Side-chain swaps in a nanobody against HicA

The target is HicA, the toxin of a toxin-antitoxin system from Pseudomonadota.

Target sequence: MKVRHKSTLHAVFRRPTHGGIVFAEIESLIVALGGEVREGAGSRVAFELNGSRRYLHRPHPGKDAKKYQVEEVREWFIELGVTP

Starting nanobody, numbered sequentially: QVQLQESGGGLVQAGGSLRLSCAASGGTSSILMMAWFRQAPGKAREFAAGIALVLDTTDYEDSVKGRFTISRDNAKNTMYLQMNSLKPEDTAVYYCAALRQYNLNLLRNEGAYDYWGKGTQVTVSS

A model of the two together, with the target as the first chain:
């Protein structure tokens, strides 16, 4: 649902950095924006969007992205023109 | 193969209103941004209004802000341009365009758009 994706995007851009964003919601947002999420070795995930790639590790056993991961995604989104 | 069909153009008196439609068909699930461009007689085609479809983010050329409203009906794969308080300067062929990438830096960029309609004439008389 677009409301959920809009909320996730706003959360990624929140300052100070949001510590409660569920990692799977970032994955879902990337797919909704026309990107891909690919499994790598172990917990590693490749995100592809607008011809660019980034790697993150899925949290385990928890579900929330680490703050530094949210910051990395935010900077990447800015580079790609993916802003709220 | 994405195809775009504009409708709703015509002749209207200054101060009047028109609603343009752009119906999209063929492989439309990959469309992530859409826009209206317009070309006045003897002028280059220019951005009028755009919408980024995942989040429904909208943008408008300054001369149409407050008078034009872009919207979309997801169920019908149709984009609309409601044009109010029309002026003779709004006389142009209006083109619908679609782009398979979400990138707000490209929303106003004519050269970035993958698919184009044939255009619909809007004529505003004084």
């Amino acid at each position: 649902m677009k409301v959920r994706h809009k909320s996730t995007l706003h959360a990624v851009f929140r300052r100070p950095t949001h510590g409660g964003i569920v990692f799977a919601e970032i994955e879902s947002l990337i797919v909704a924006l026309g990107g891909e999420v690919r499994e790598g070795a172990g917990s590693r995930v490749a995100f592809e969007l607008n011809g660019s790639r980034r790697y993150l590790h899925r949290p385990h056993p928890g579900k929330d992205a680490k703050k530094y991961q949210v910051e990395e995604v935010r900077e990447w989104f800015i580079e790609l023109g993916v802003t709220p | 193969q994405v195809q775009l069909q504009e409708s709703g153009g015509g002749l209207v008196q200054a101060g009047g209103s028109l609603r343009l439609s752009c119906a999209a068909s063929g492989g439309t699930s990959s469309i992530l941004m859409m826009a209206w461009f317009r070309q006045a007689p003897g002028k280059a085609r220019e951005f009028a209004a755009g919408i980024a479809l995942v989040l429904d983010t909208t943008d408008y050329e300054d001369s149409v802000k407050g008078r034009f409203t872009i919207s979309r009906d997801n169920a019908k794969n149709t984009m609309y341009l409601q044009m109010n308080s029309l002026k003779p300067e709004d006389t142009a062929v209006y083109y619908c365009a679609a782009l398979r990438q979400y990138n707000l830096n490209l929303l106003r960029n004519e050269g970035a758009y993958d698919y184009w309609g044939k255009g619909t004439q809007v004529t505003v008389s004084s």

Nothing here is measured in a lab: every structure and every outcome is a computed prediction.

Design 1. What happens to affinity when L32N, L55V and L104W are introduced into the binder? Result: Predicted affinity rises. In CDR3, W104 keeps the backbone-to-backbone hydrogen bond with target G81 and adds packing on target T83 and a hydrogen bond to its backbone. In CDR2, residue 55 leaves target K6 and L9 for P84, while CDR1 residue 32 stays against target L33. Binder Y102 gains packing on T83, and binder V54 loses L33. Tryptophan's broad ring and NH donor may suit this loop, though no swap is tested alone. All three carry forward into the template, the best design so far.

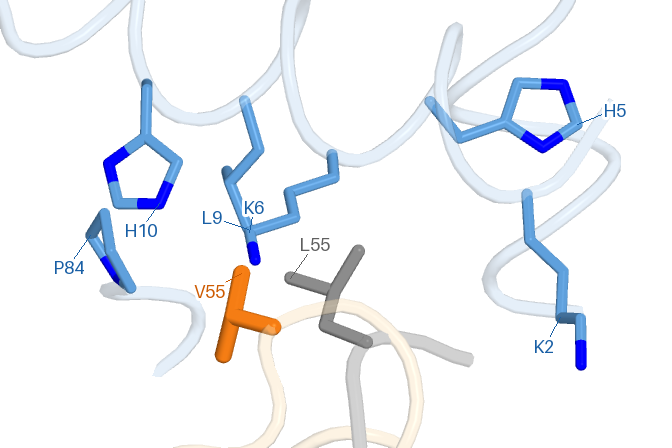
L55V near target K6, L9 and P84, with the old side chain gray, the new one orange and target residues blue. Each close-up shows one of several predicted models, with close polar atoms joined by dashes; the description keeps to bonds found in a majority of the models.

Design 2. Should R100Y, Y102T and N103E be considered a gain-of-binding combination? Result: No, a large loss is predicted. In the template, R100 grazes target L33 and N103 hydrogen-bonds to the backbone of target L80. Y102 rests on target L33, V82 and T83 and hydrogen-bonds to N50 and T83. The variant cannot be placed reliably, perhaps because threonine is too short to replace the ring.

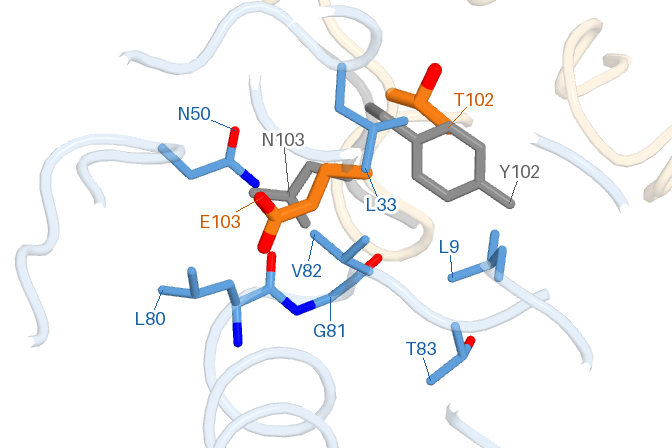
Y102T and N103E laid onto the template's pose, near target L33, L80 and V82.

Design 3. Does the variant with Q101P and Y102M still hold onto the target as well as before? Result: No, it is predicted to hold far less well. Q101 normally lies against target N50, which also hydrogen-bonds to the backbone of binder Y102. No dependable pose emerges. Proline may distort this stretch of CDR3, and methionine lacks tyrosine's ring and hydroxyl.

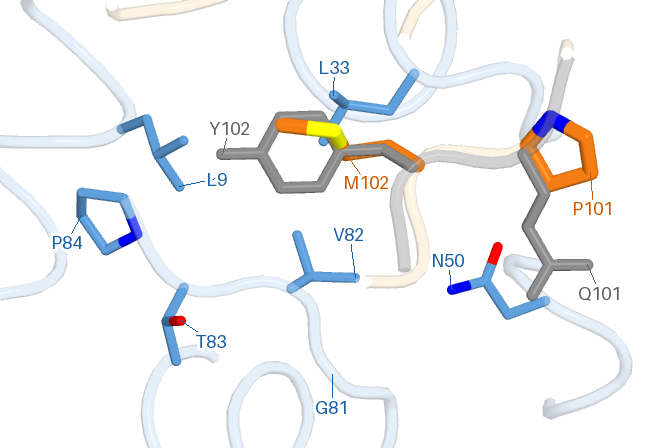
Y102M and Q101P laid onto the template's pose, near target L33, N50 and V82.

Design 4. Might the variant with Q101E, Y102S and N105L bind more poorly? Result: Yes, much poorer binding is expected. N105 only brushes target L80 and G81 in the template, so shrinking the well-packed Y102 seems a likelier cause, possibly along with the new charge beside target N50. The variant's own contacts are uncertain.

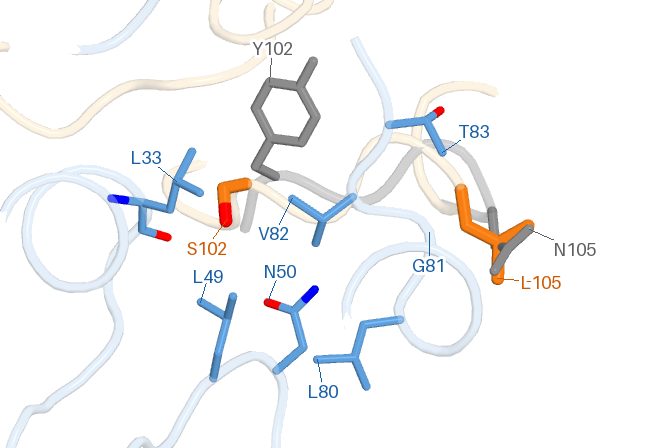
Y102S and N105L laid onto the template's pose, near target L80, G81 and V82.

Design 5. How would you characterise the effect of N32R and N103D? Result: Strongly unfavourable: predicted binding suffers. R32 packs against target A32 and L33 and hydrogen-bonds to both backbones, while binder V54 and V55 pick up target L33 and K6. However, D103 loses the bond to target L80, and binder Y102 stops packing on T83. Aspartate cannot donate a hydrogen bond as asparagine does, a loss that may outweigh the added contacts.

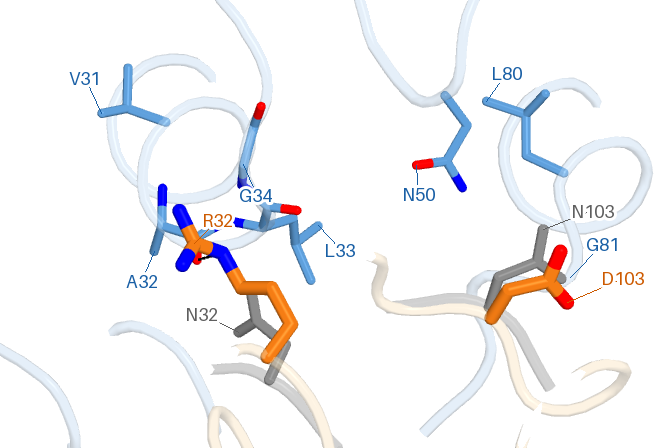
N32R and N103D near target A32, L33 and L80.

Design 6. Do V54E, R100N and Y102I improve binding? Result: No, they make predicted binding far worse. In the template, V54 sits against target H5 and R100 makes little contact. The variant has no clear placement. Glutamate may be costly to bury against the helix, and branched isoleucine cannot copy tyrosine's flat ring or hydroxyl.

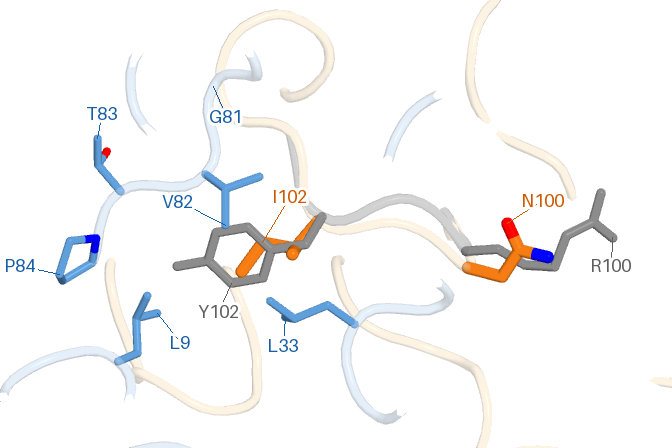
Y102I and R100N laid onto the template's pose, near target L33, V82 and T83.

Design 7. What happens to affinity with N32T, Y102R and N103I? Result: Predicted affinity falls steeply. The old residues touch target L33 and the loop around V82, and bond to L80; the new ones cannot be located with confidence. Arginine probably suits the greasy L33 and V82 surface poorly, and isoleucine's side chain cannot hydrogen-bond.

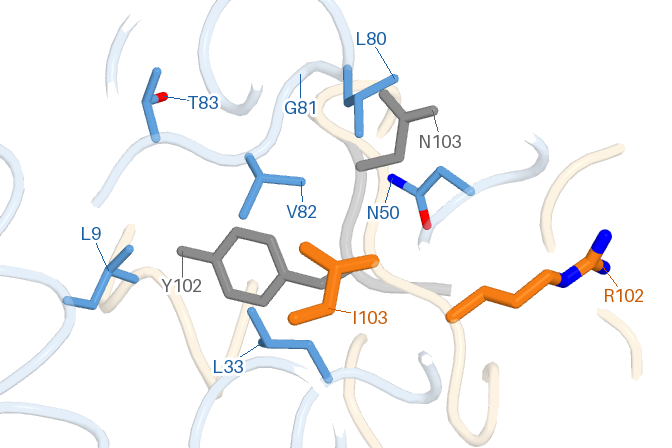
Y102R and N103I laid onto the template's pose, near target L33, L80 and V82.

Design 8. Should V55I with Y102F count as a gain-of-binding variant? Result: No, it is predicted to lose heavily. Both swaps are conservative, yet no trustworthy pose results. Phenylalanine lacks the hydroxyl that probably bonds to the backbone of target T83, though isoleucine could also crowd target P84, where V55 rests.

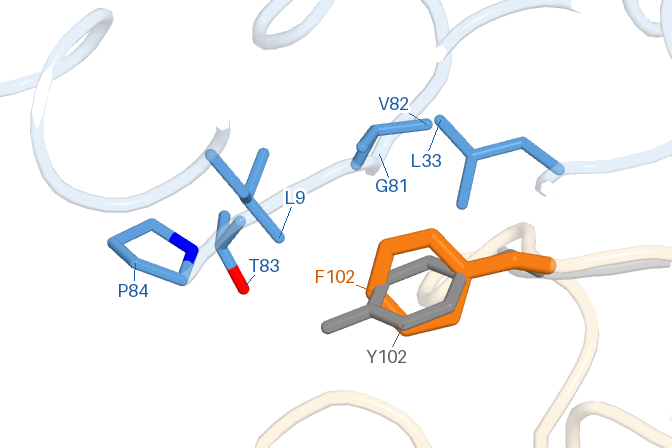
Y102F near target L33, V82 and T83.

Design 9. With Q101N and Y102F, does the binder hold on as well as before? Result: No, its predicted hold is far weaker. Q101N shortens the side chain lying against target N50, and the pose is again uncertain. Sharing Y102F with design 8 points toward the missing hydroxyl, without isolating it.

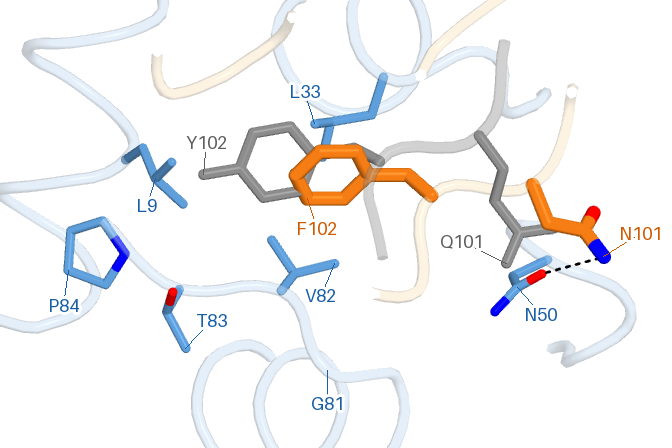
Y102F and Q101N near target N50, V82 and T83.

Design 10. Might V54E, Y102K and N103S be expected to weaken binding? Result: Yes, far poorer binding is expected. The swaps put charges where the template packs on target H5, L33 and V82, and serine may be too short to reach target L80. Without a reliable pose, these remain inferences.

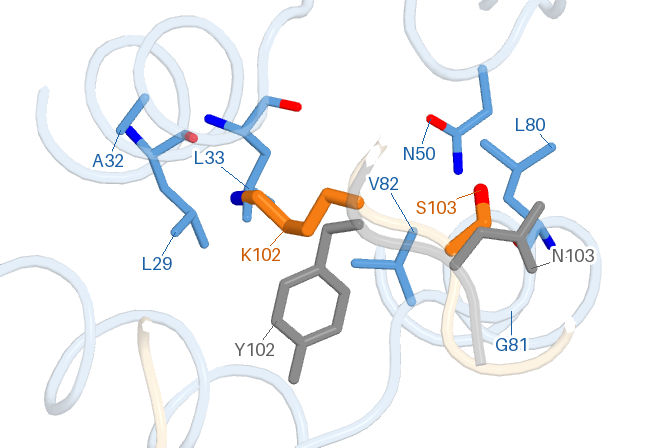
Y102K and N103S laid onto the template's pose, near target L33, L80 and V82.

Design 11. How do N32W, V54L and N103Y affect binding? Result: Very unfavourably: predicted binding suffers. All three enlarge side chains that meet the target, at L33, H5 and L80 respectively. No convincing complex emerges even with binder Y102 intact, possibly through crowding or loss of the L80 hydrogen bond.

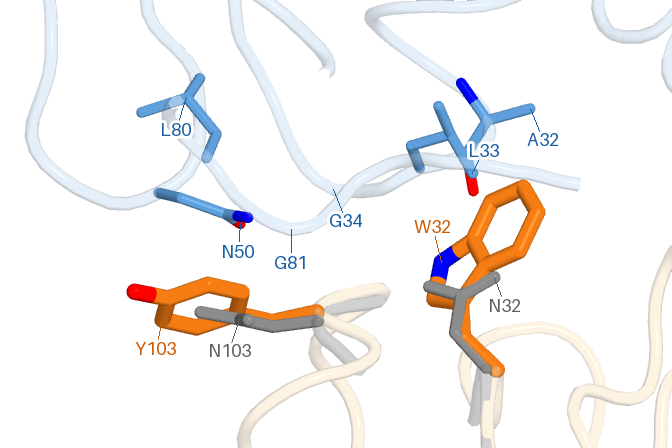
N32W and N103Y laid onto the template's pose, near target A32, L33 and L80.

Design 12. Do V54K, T57P and N103E improve binding? Result: No, modelled binding is much worse. Lysine brings charge beside target H5, proline may bend CDR2 where T57 skims target P84, and glutamate cannot donate a hydrogen bond to target L80. The pose is too uncertain to separate these causes.

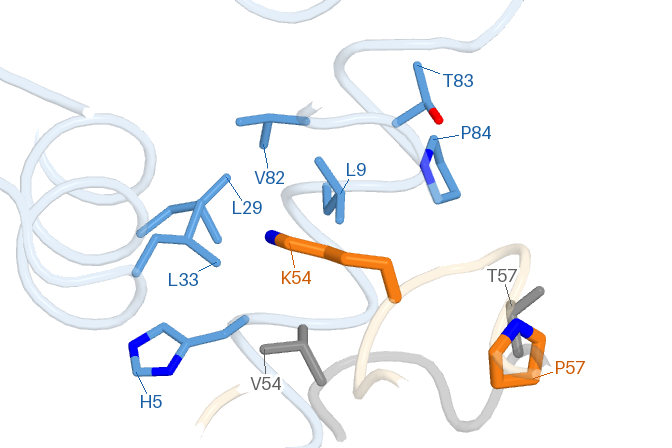
V54K and T57P laid onto the template's pose, near target H5, L9 and P84.

Design 13. What happens to affinity when N32F and Y102M are introduced? Result: Predicted affinity falls sharply. Both template residues lean on target L33, and the variant finds no settled position. Since both replacements are hydrophobic, greasiness alone seems insufficient for this patch.

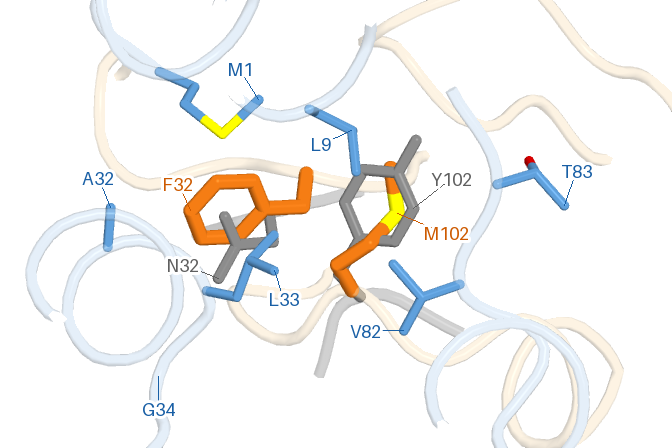
Y102M and N32F near target L33, V82 and T83.

Design 14. Should V54L with T57S be considered a gain-of-binding variant? Result: Yes, it is predicted to gain binding. Where V54 packs only on target H5, L54 reaches K2, H5, K6 and L9 along the helix. S57, like threonine, just grazes target P84. Leucine's longer reach is the likelier cause, although design 11 shows that it cannot offset every accompanying change. Both swaps join the template.

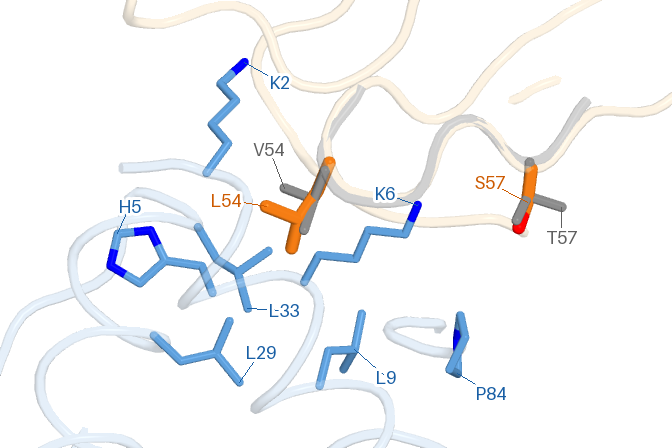
V54L and T57S near target K2, H5, K6, L9 and P84.

Design 15. Does the variant with L54I, Y102F and W104F hold on as well as the new template? Result: No, it is predicted to hold far less well. I54 touches target K6 and L33 but gives up K2, H5 and L9. F102 keeps target L33, V82 and N50, and F104 keeps the backbone bond to target G81. Both lose their packing and hydrogen bonds at target T83, and F104 also loses P84. This suggests that the rings' polar groups matter, though the change at 54 may share the blame.

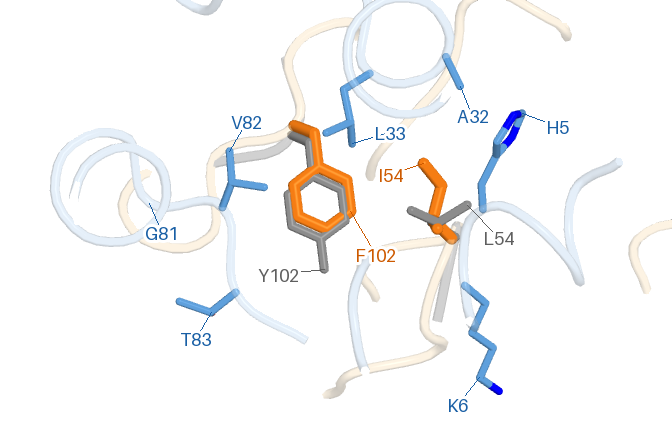
Y102F and L54I near target K6, L33, V82 and T83.

Design 16. Might the variant with I31V, Y102N and N103K bind more poorly? Result: Yes, much poorer binding is expected. I31 has no consistent target contact, so suspicion falls on losing the ring against target L33 and V82 and the amide bonded to L80. The new contacts cannot be assigned.

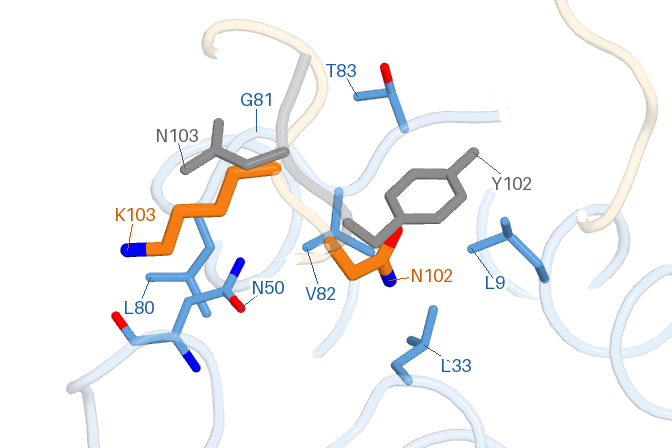
Y102N and N103K laid onto the template's pose, near target L33, L80 and V82.

Design 17. How would you characterise the effect of N103L and W104L? Result: Strongly unfavourable: predicted binding suffers. Leucine side chains cannot supply the template's hydrogen bonds to target L80 and T83, and L104 offers less surface for T83 and P84. These losses may explain why no firm pose appears.

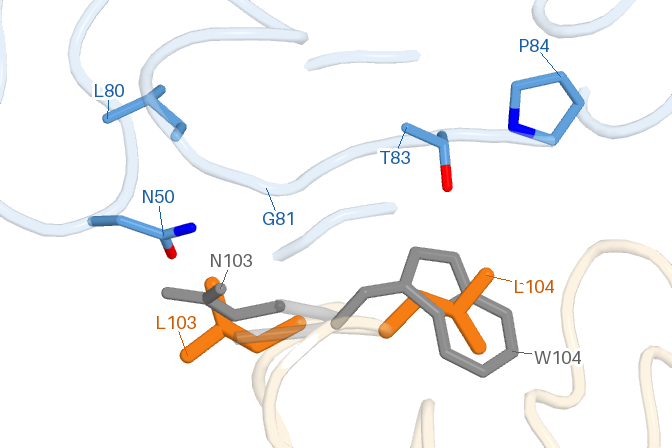
W104L and N103L near target L80, T83 and P84.

Design 18. Do I31Y and S57P improve binding? Result: No, they make predicted binding far worse. Residue 31 still makes no stable contact, residue 57 still skims target P84, and binder V55 even gains target K6. The contacts do not explain the drop; altered loop shape is one possibility.

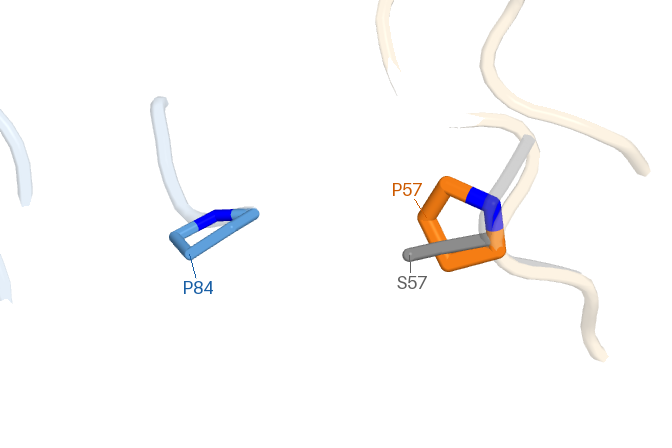
S57P beside target P84.

The best overall is design 14, which carries L32N, V54L, L55V, T57S and L104W and is predicted to bind far better than the starting nanobody, with a confidently modelled interface.

Final sequence: QVQLQESGGGLVQAGGSLRLSCAASGGTSSINMMAWFRQAPGKAREFAAGIALLVDSTDYEDSVKGRFTISRDNAKNTMYLQMNSLKPEDTAVYYCAALRQYNWNLLRNEGAYDYWGKGTQVTVSS

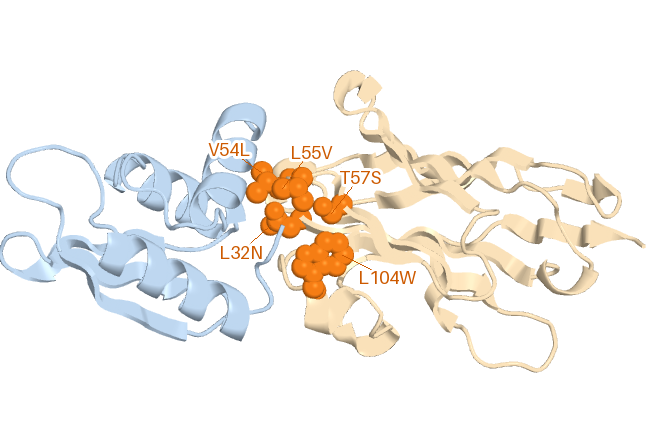
The final complex, with the target pale blue, the binder pale orange and side chains that differ from the start as orange spheres.

The predictions favour a CDR3 that combines packing with hydrogen bonds to the backbone at HicA's C-terminal end. That means tyrosine at 102 against target L33, V82 and T83, asparagine at 103 for target L80, and tryptophan at 104 for target G81, T83 and P84, with binder Q101 resting on target N50. In CDR2, they favour leucine at 54 along the target helix from K2 to L9, and valine at 55 against target P84.

Avoid replacing binder Y102 or N103: every design that does so is predicted to be far worse, even with close relatives, although each also carries another swap. With the same caveat, the predictions disfavour charge at 54 and proline at 57 or 101.